Substitutions in a minibinder against a kinesin light chain

The target is a kinesin light chain from Bdelloidea, possibly a single domain of it.

Target sequence: MGDDSKALEFYQKALKIDEISQPSTHPDLATSYNNIGDVYNSMGDYSKALEFHQKALKIRENALPPNHHDFAQSYNNIGMVYSGKGDYSKALSFLEKALVIFQKSLAPNHLHIKMVTNSIDDVKKKM

Starting binder: MLTKEDLKILKIYPDPSGVRIEFLGGEATILYNKETGEALISFAGNYLFAKNEEELVKVAKDFKEKFGFTEEEYEEFLKNLKYVVSFLIEEASQ

Structure prediction before any mutation:
């Protein structure tokens, strides 16, 4: 459990550095947007959480090949926001997209496959 | 024993002092504020603060429980976390 306001302040400083040192399409910006989206999700501001995770996804779509594991991370993050909102149908849809990509790029017992599989199971229990 | 050869540093931040780094096949961000003595540790969509080594151990244990780390994964995560935070503290004091 973290201090959401302090976390946001830390990440906003890191984002400012990324914006100065990198082009707007660089993966470093996607990571910064993703981190900020995670804070907003923790705060229950799902609108802003989705906004920032979608910014990260857009950068990754423009910079990375289609089966890159960072796409799976973005889909996982969006799925977790919809789970937080209680939209379990959309949550499941995004988490299953993430699982498909992780399975193509990672070993079957990889930590990320274990994590996303557990998240899918949890969402299904809540439906 | 901590070794630099096993670390996959993806980016270094000058202010706040910090790194983006690969831990256990995932991305971690560790940022340090020398004015408050707090480190922010984020991994897999979660973030926690630590002000000292005892709190770093608590952070690693929290992540172990949340993500189901094996004992080997936990030991590697904690070792690398301690090394990185010590490095950031030293860099910030320069």
């Amino acid at each position: 459990m973290g201090d959401d306001s302090k976390a946001l302040e830390f990440y906003q400083k890191a984002l400012k550095i990324d914006e100065i040192s990198q082009p707007s399409t660089h993966p470093d910006l996607a990571t910064s947007y993703n981190n900020i989206g995670d804070v907003y999700n923790s705060m229950g501001d799902y609108s802003k959480a989705l906004e920032f995770h979608q910014k990260a996804l857009k950068i990754r779509e423009n910079a990375l090949p289609p089966n890159h594991h960072d796409f799976a991370q973005s889909y996982n993050n969006i799925g977790m926001v919809y789970s937080g909102k209680g939209d379990y149908s959309k949550a499941l849809s995004f988490l299953e997209k993430a699982l498909v990509i992780f399975q193509k790029s990672l070993a079957p017992n990889h930590l990320h496959i274990k994590m996303v599989t557990n998240s899918i199971d949890d969402v299904k229990k809540k439906m | 024993m901590l070794t630099k050869e096993d670390l996959k540093i993806l980016k270094i931040y000058p202010d706040p002092s910090g790194v983006r780094i690969e831990f256990l096949g995932g991305e971690a961000t560790i940022l340090y504020n020398k004015e408050t003595g707090e480190a922010l540790i984020s991994f897999a969509g979660n973030y926690l603060f630590a002000k000292n080594e005892e709190e770093l151990v608590k952070v690693a244990k929290d992540f172990k429980e949340k993500f189901g780390f094996t004992e080997e994964e936990y030991e590697e995560f904690l070792k690398n976390l301690k090394y990185v935070v010590s490095f950031l503290i030293e860099e910030a004091s320069q």

All structures and binding changes here are computed predictions, not laboratory measurements.

1. The first candidate puts methionine in place of the binder's Leu48, which has no steady target contact, and tyrosine in place of Phe67, a helix residue resting on the target's Met115. Compared with the starting design, our baseline, it is predicted to bind about equally well. Met48 makes no steady contact and Tyr67 still meets Met115, so the added hydroxyl seems tolerated. Neither substitution is kept.

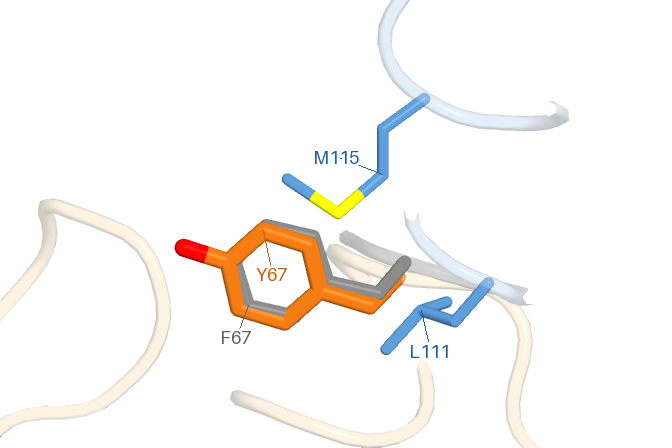
Tyrosine in place of Phe67 near Leu111 and Met115, with the old side chain gray, the new one orange and target residues blue. Only one of the repeated predictions is pictured each time, with dashes for its possible hydrogen bonds; the text goes by what most predictions agree on, which may be fewer bonds.

2. Lysine goes in place of both Leu40, which packs against the target's Ala7, Phe10 and Tyr11, and Ala44, a loop residue against the target's Met115. Introduced into the baseline, the pair produces a large predicted loss in binding. No reliable bound arrangement emerges. Charges on these largely nonpolar surfaces are a plausible cause, though either lysine could be responsible.

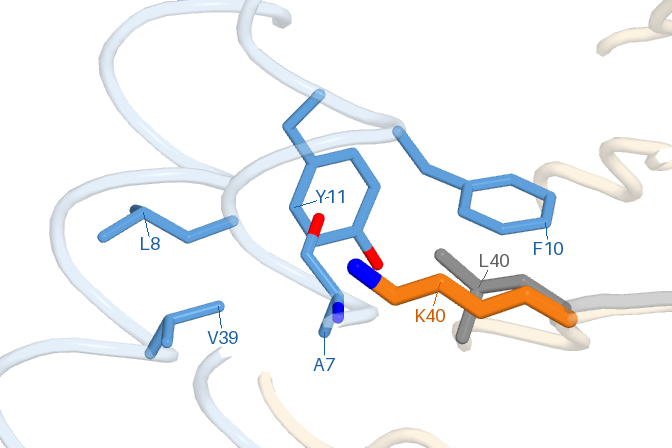
Lysine in place of Leu40, laid onto the earlier design's pose, near the target's Ala7, Phe10 and Tyr11.

3. This candidate has arginine in place of Gly37 and lysine in place of Glu91, neither in steady contact with the target. The variant gains predicted affinity. The new side chains make no steady contact either, so the contacts do not explain the gain. Both substitutions enter the baseline.

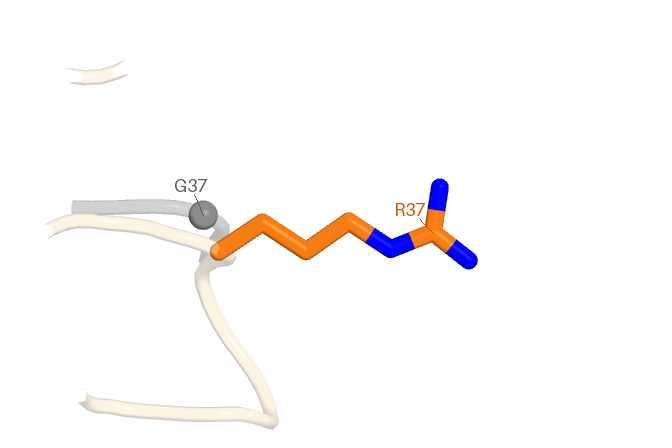
Arginine in place of Gly37, with no target residue close enough to draw.

4. Phenylalanine goes in place of Leu31, which packs on the target's Phe10 and Tyr11, and leucine in place of Phe49, which spans the target's Asp3, Lys6, Ala7 and Phe10. Set against the baseline, the modelled affinity comes out far behind. Phe31 additionally reaches Ala14, but Leu49 loses Ala7 and Phe10. The smaller side chain may leave that stretch of helix uncovered, or the new ring at 31 may crowd it.

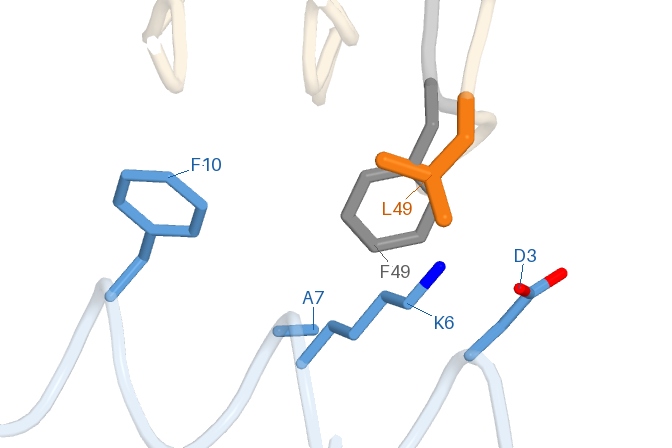
Leucine in place of Phe49, with the target's Asp3, Lys6, Ala7 and Phe10.

5. Next come serine in place of Glu22, which has no steady target contact, and phenylalanine in place of Tyr32, which grazes the target's Phe10. In this model, they appear to leave the binder no better or worse at binding. The contacts at both positions are unchanged, suggesting that both are peripheral. The baseline stands.

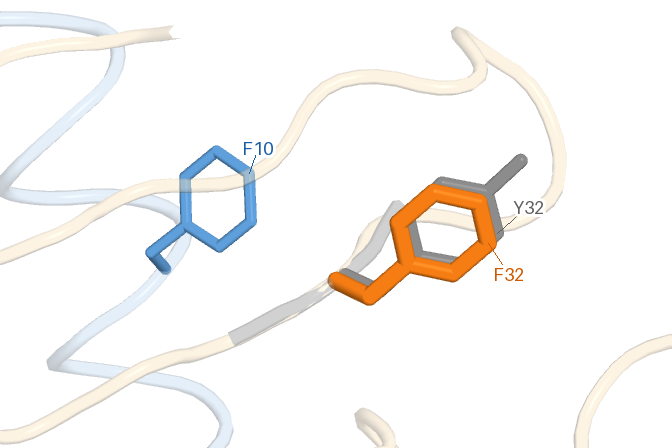
Phenylalanine in place of Tyr32, beside the target's Phe10.

6. Tryptophan goes in place of Pro16, a loop residue against the target's Lys13, Ala14 and Ile17, and leucine in place of Phe67, here touching the target's Leu111 and Met115. This variant is predicted to bind the target less well than the baseline. Trp16 retains only Lys13, and Leu67 loses steady contact. Since tyrosine is tolerated at 67, an aromatic ring's reach may matter there, although the bulky tryptophan could also be the cause.

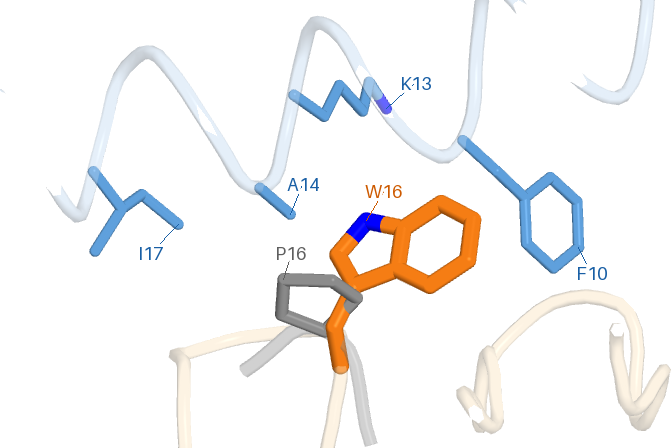
Tryptophan in place of Pro16, with the target's Phe10, Lys13, Ala14 and Ile17.

7. This candidate carries tyrosine in place of Arg20, which forms a salt bridge with the target's Asp28 and packs on Thr31, and methionine in place of the binder's Ser42, which hydrogen-bonds to the target's Tyr11. Together they produce a large loss in computed binding. Tyr20 keeps only Thr31, while Met42 lies against Tyr11, Asn35 and Asp38 without the hydrogen bond. The added packing apparently cannot make up for the lost polar pairings.

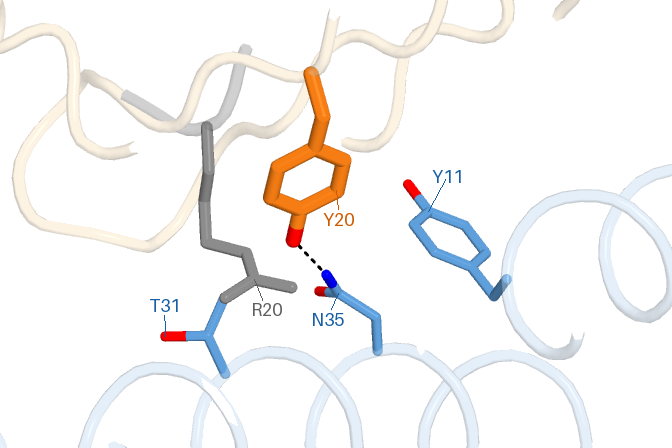
Tyrosine in place of Arg20, with the old binder laid onto the new pose, near the target's Tyr11, Thr31 and Asn35.

8. Tryptophan goes in place of both Leu31, on the target's Phe10 and Tyr11, and Glu38, which packs and forms a salt bridge with the target's Lys6. The variant is predicted to lose much of its affinity. Trp31 trades Tyr11 for Ala14, Trp38 only brushes Lys6 and Phe10, and the binder's Phe49 comes off Phe10. Crowding and the missing charge pair are both plausible causes.

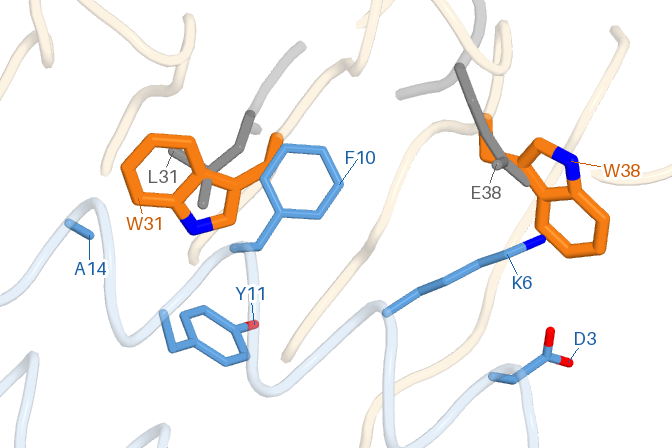
Tryptophan in place of Leu31 and Glu38, with the target's Lys6, Phe10, Tyr11 and Ala14.

9. Valine goes in place of Gly26, which only skims the target's His112, and lysine in place of Ser93, which has no steady target contact. The predicted affinity comes out ahead of the baseline. Val26 packs against the target's Leu111 and His112, while Lys93 makes no steady contact. Elsewhere the binder's Leu31 reaches Ala14, and Phe67 gains a backbone hydrogen bond with the target's Lys114. Valine suits a strand and plausibly fills space left by glycine, though it is not tested alone. Both substitutions join the baseline.

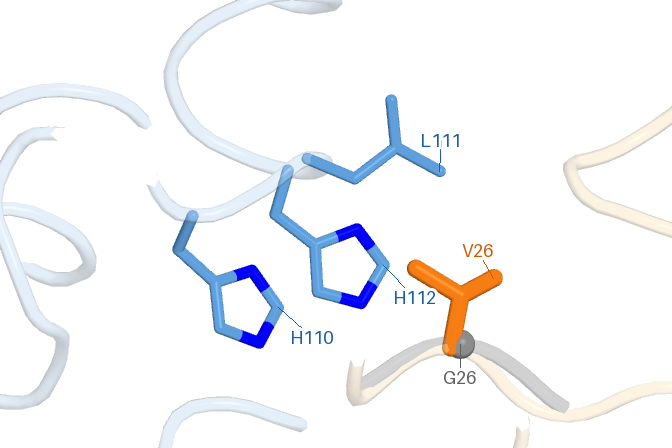
Valine in place of Gly26, with the target's His110, Leu111 and His112.

10. Here isoleucine is in place of Leu31, now on the target's Phe10, Tyr11 and Ala14, and glutamine in place of the binder's Ser42, which hydrogen-bonds and packs with Tyr11. In the model, these appear to leave the binder much worse at binding. Gln42 keeps Tyr11 and adds hydrogen bonds to the target's Asp38 and the backbone of Asn35. However, Ile31 loses Ala14, and the binder's Tyr13 loses its contact with Ile17 and its bond to Asp18. New hydrogen bonds may be worth little if the surrounding fit is disturbed.

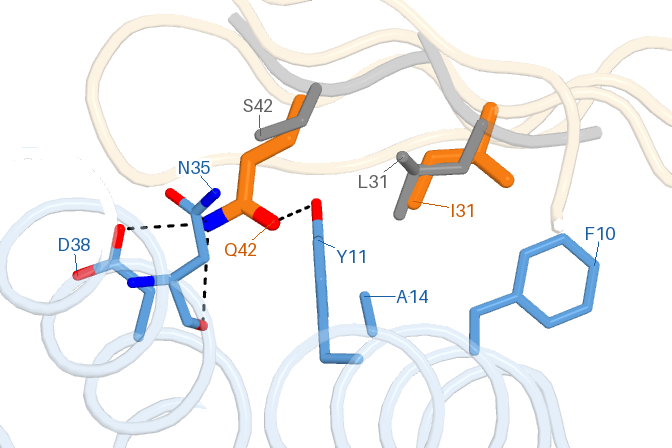
Glutamine in place of Ser42 and isoleucine in place of Leu31, with the target's Phe10, Tyr11, Ala14, Asn35 and Asp38.

11. Arginine goes in place of Lys11, which forms salt bridges with the target's Asp18 and Asp28, and tyrosine in place of Phe67, which contacts the target's Leu111, Lys114 and Met115. The variant is expected to bind about as well as the baseline. Arg11 preserves the salt bridges and adds a hydrogen bond to the target's Ser21, while Tyr67 keeps only Met115. Either positive side chain seems to suit the aspartates. Neither substitution is kept.

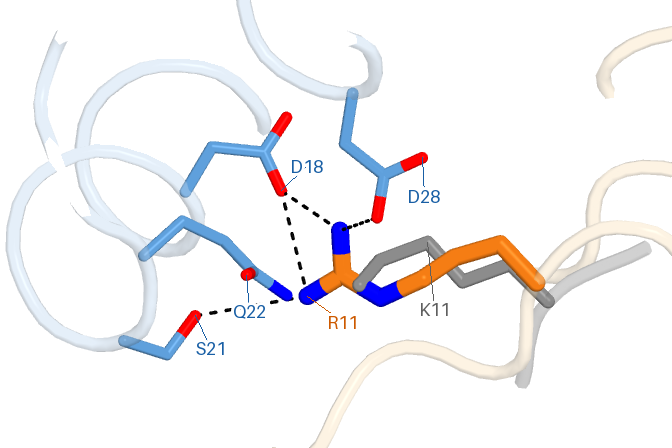
Arginine in place of Lys11, with the target's Asp18, Ser21, Gln22 and Asp28.

12. This candidate has alanine in place of Val26, which rests on the target's Leu111 and His112, and arginine in place of Gln94, the final residue, which has no steady target contact. The pair produces a large predicted loss in binding. Ala26 hardly reaches either partner, and the binder's Tyr13 and Leu31 also lose contacts. Arg94 stays clear of the target, so the likelier explanation is that position 26 needs valine's bulk.

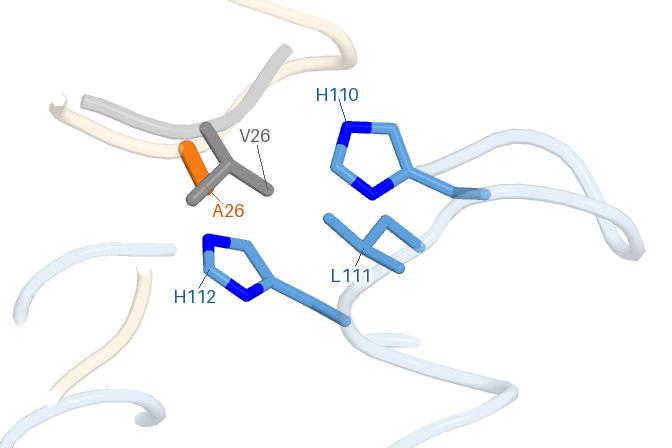
Alanine in place of Val26, with the target's His110, Leu111 and His112.

13. Threonine goes in place of Leu24, lightly touching the target's His110 and Leu111, and tryptophan in place of Leu40, on the target's Ala7, Phe10 and Tyr11. Computed affinity falls sharply. The binder shifts: Trp40 leaves Tyr11 for Lys6 and the backbone of Asp3, Thr24 only grazes the target's His69, and the binder's Lys11 loses its salt bridge with Asp18. Tryptophan may be too large for leucine's space.

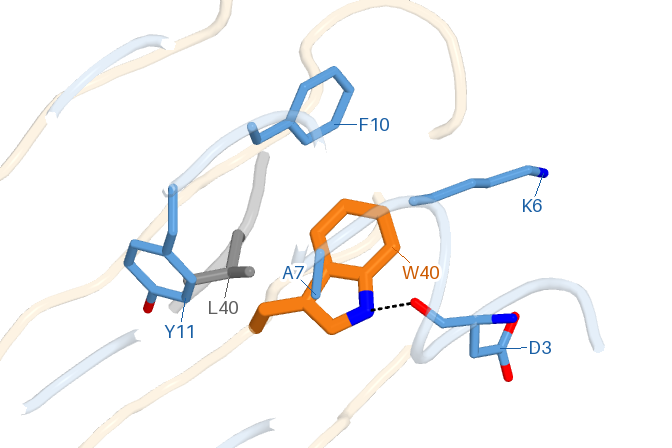
Tryptophan in place of Leu40, with the target's Asp3, Lys6, Ala7, Phe10 and Tyr11.

14. Glutamate goes in place of Asn33, which lies on the target's Phe10, and arginine in place of Tyr47, which hydrogen-bonds to the target's Asp4 and Ser42 and packs on Ala7 and Val39. The modelled affinity comes out behind the baseline. Glu33 gains a salt bridge with the target's Lys13 and Arg47 one with Asp4, but the packing on Ala7 is gone. Exposed salt bridges compete with water and may not repay the loss of an aromatic ring.

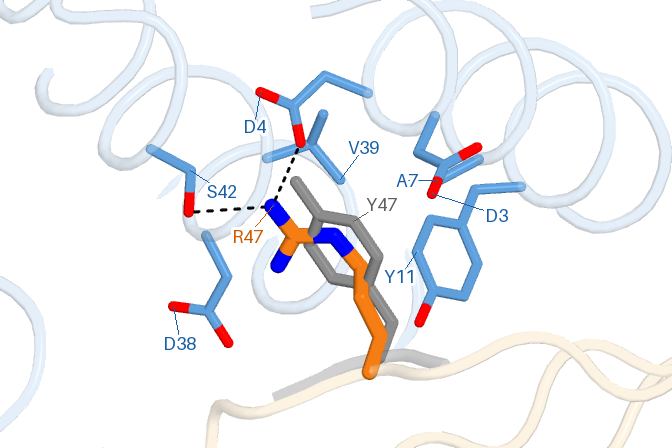
Arginine in place of Tyr47, with the target's Asp4, Ala7, Val39 and Ser42.

15. Next are methionine in place of Glu35, which has no steady target contact, and valine in place of Ala39, which just brushes the target's Phe10. In this model, they appear to leave the binder far worse at binding. Neither new side chain makes steady contact, and although the binder's Leu31 loses Ala14, the contacts do not explain so large a drop.

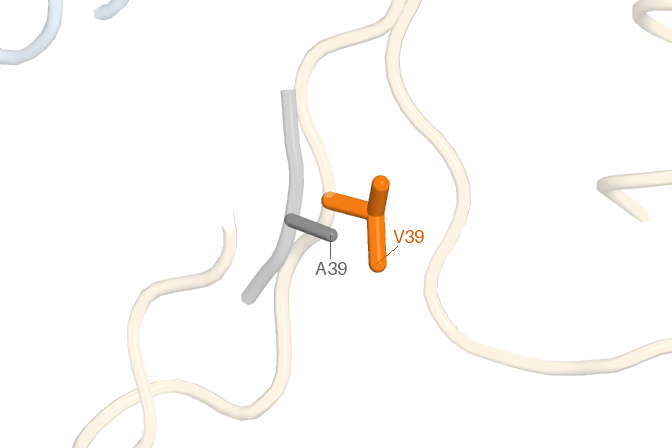
Valine in place of Ala39, with no target residue close enough to draw.

16. Methionine goes in place of Leu24, at the edge of the target's His110 and Leu111, and isoleucine in place of Leu31, on the target's Phe10, Tyr11 and Ala14. This variant is predicted to bind much worse. Met24 remains marginal, while Ile31 again loses Ala14. Every candidate altering Leu31 fares badly in the predictions, suggesting that leucine's shape matters, though each carries a second substitution.

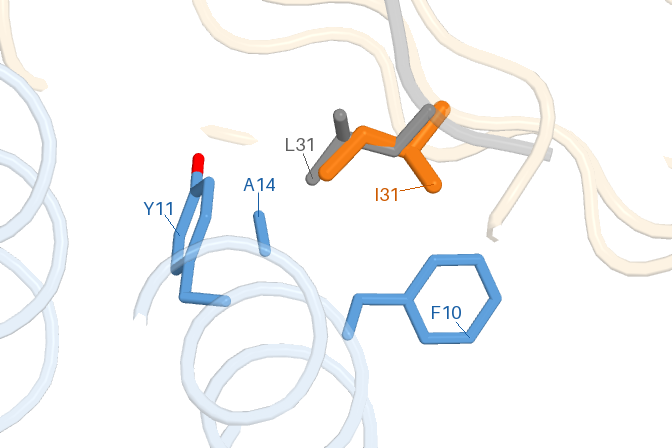
Isoleucine in place of Leu31, with the target's Phe10, Tyr11 and Ala14.

17. This candidate has glycine in place of Pro16, which by now has no steady target contact, and leucine in place of Ala44, which packs on the target's Met115. Introduced into the baseline, they produce a predicted gain in binding. Gly16 makes no steady contact, while Leu44 packs on the target's Leu111 instead of Met115. A larger nonpolar side chain may suit this patch, or glycine may relax its loop. Both enter the baseline.

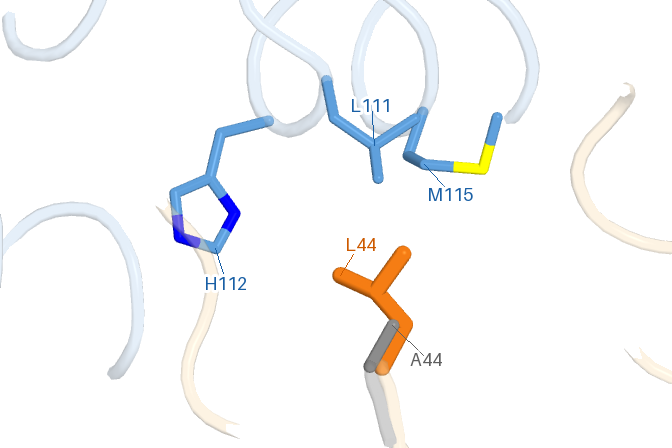
Leucine in place of Ala44, with the target's Leu111, His112 and Met115.

18. Leucine goes in place of both Tyr13, which packs on the target's Ala14, Ile17 and Asp18 and hydrogen-bonds to Asp18, and Asn33, which lies on the target's Phe10. The variant loses predicted affinity. Leu33 adds contact with the target's Lys13, but Leu13 loses Asp18, as does the binder's Lys11. Tyrosine's hydroxyl may help organize the polar contacts around that aspartate.

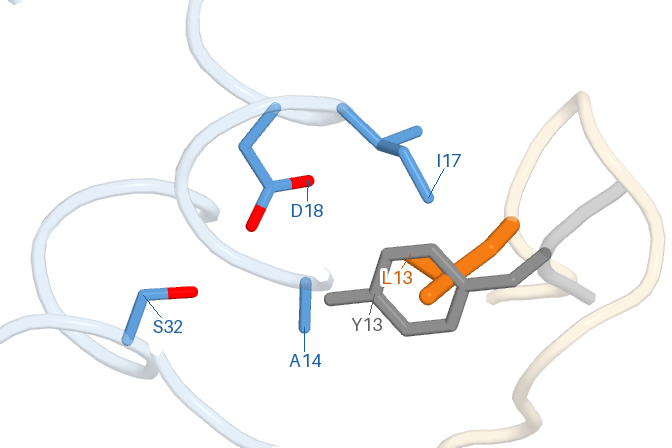
Leucine in place of Tyr13, with the target's Ala14, Ile17, Asp18 and Ser32.

The best design is candidate 17, which has a confidently modelled interface and is predicted to bind far better than the start. It carries Gly16, Val26, Arg37, Leu44, Lys91 and Lys93.

Final binder: MLTKEDLKILKIYPDGSGVRIEFLGVEATILYNKETREALISFLGNYLFAKNEEELVKVAKDFKEKFGFTEEEYEEFLKNLKYVVSFLIEKAKQ

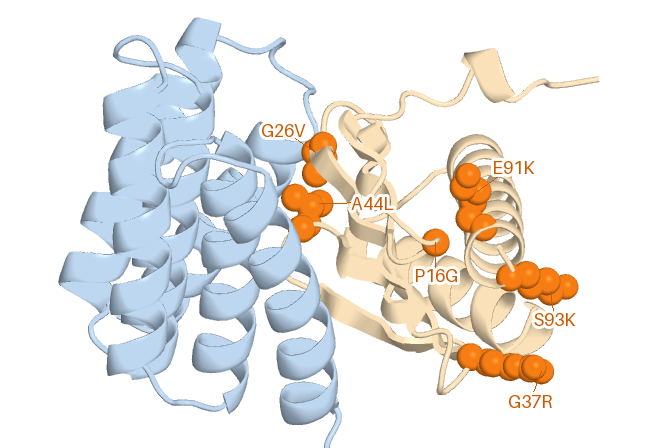
The final complex, with the target pale blue, the binder pale orange and side chains that differ from the start as orange spheres.

The predictions favor a binder that covers the target's Ala7, Phe10 and Tyr11 with well-fitted nonpolar side chains: leucines at 31 and 40 and phenylalanine at 49. Beside them, they favor tyrosine at 47 and a small serine at 42 that hydrogen-bonds to Tyr11. The target's patch around Leu111, His112 and Met115 suits valine at 26, leucine at 44 and an aromatic ring at 67.

Charges are favored where they meet established partners: lysine or arginine at 11 and arginine at 20 for the target's Asp18 and Asp28, and glutamate at 38 for its Lys6. The binder's Tyr13 adds a hydrogen bond to Asp18.

Because substitutions come in pairs, individual effects remain inferences. Still, the predictions argue against putting charge or tryptophan in the nonpolar center, reshaping Leu31, lengthening the binder's Ser42, shrinking Val26 or Phe49, and giving up existing packing for extra polar bonds.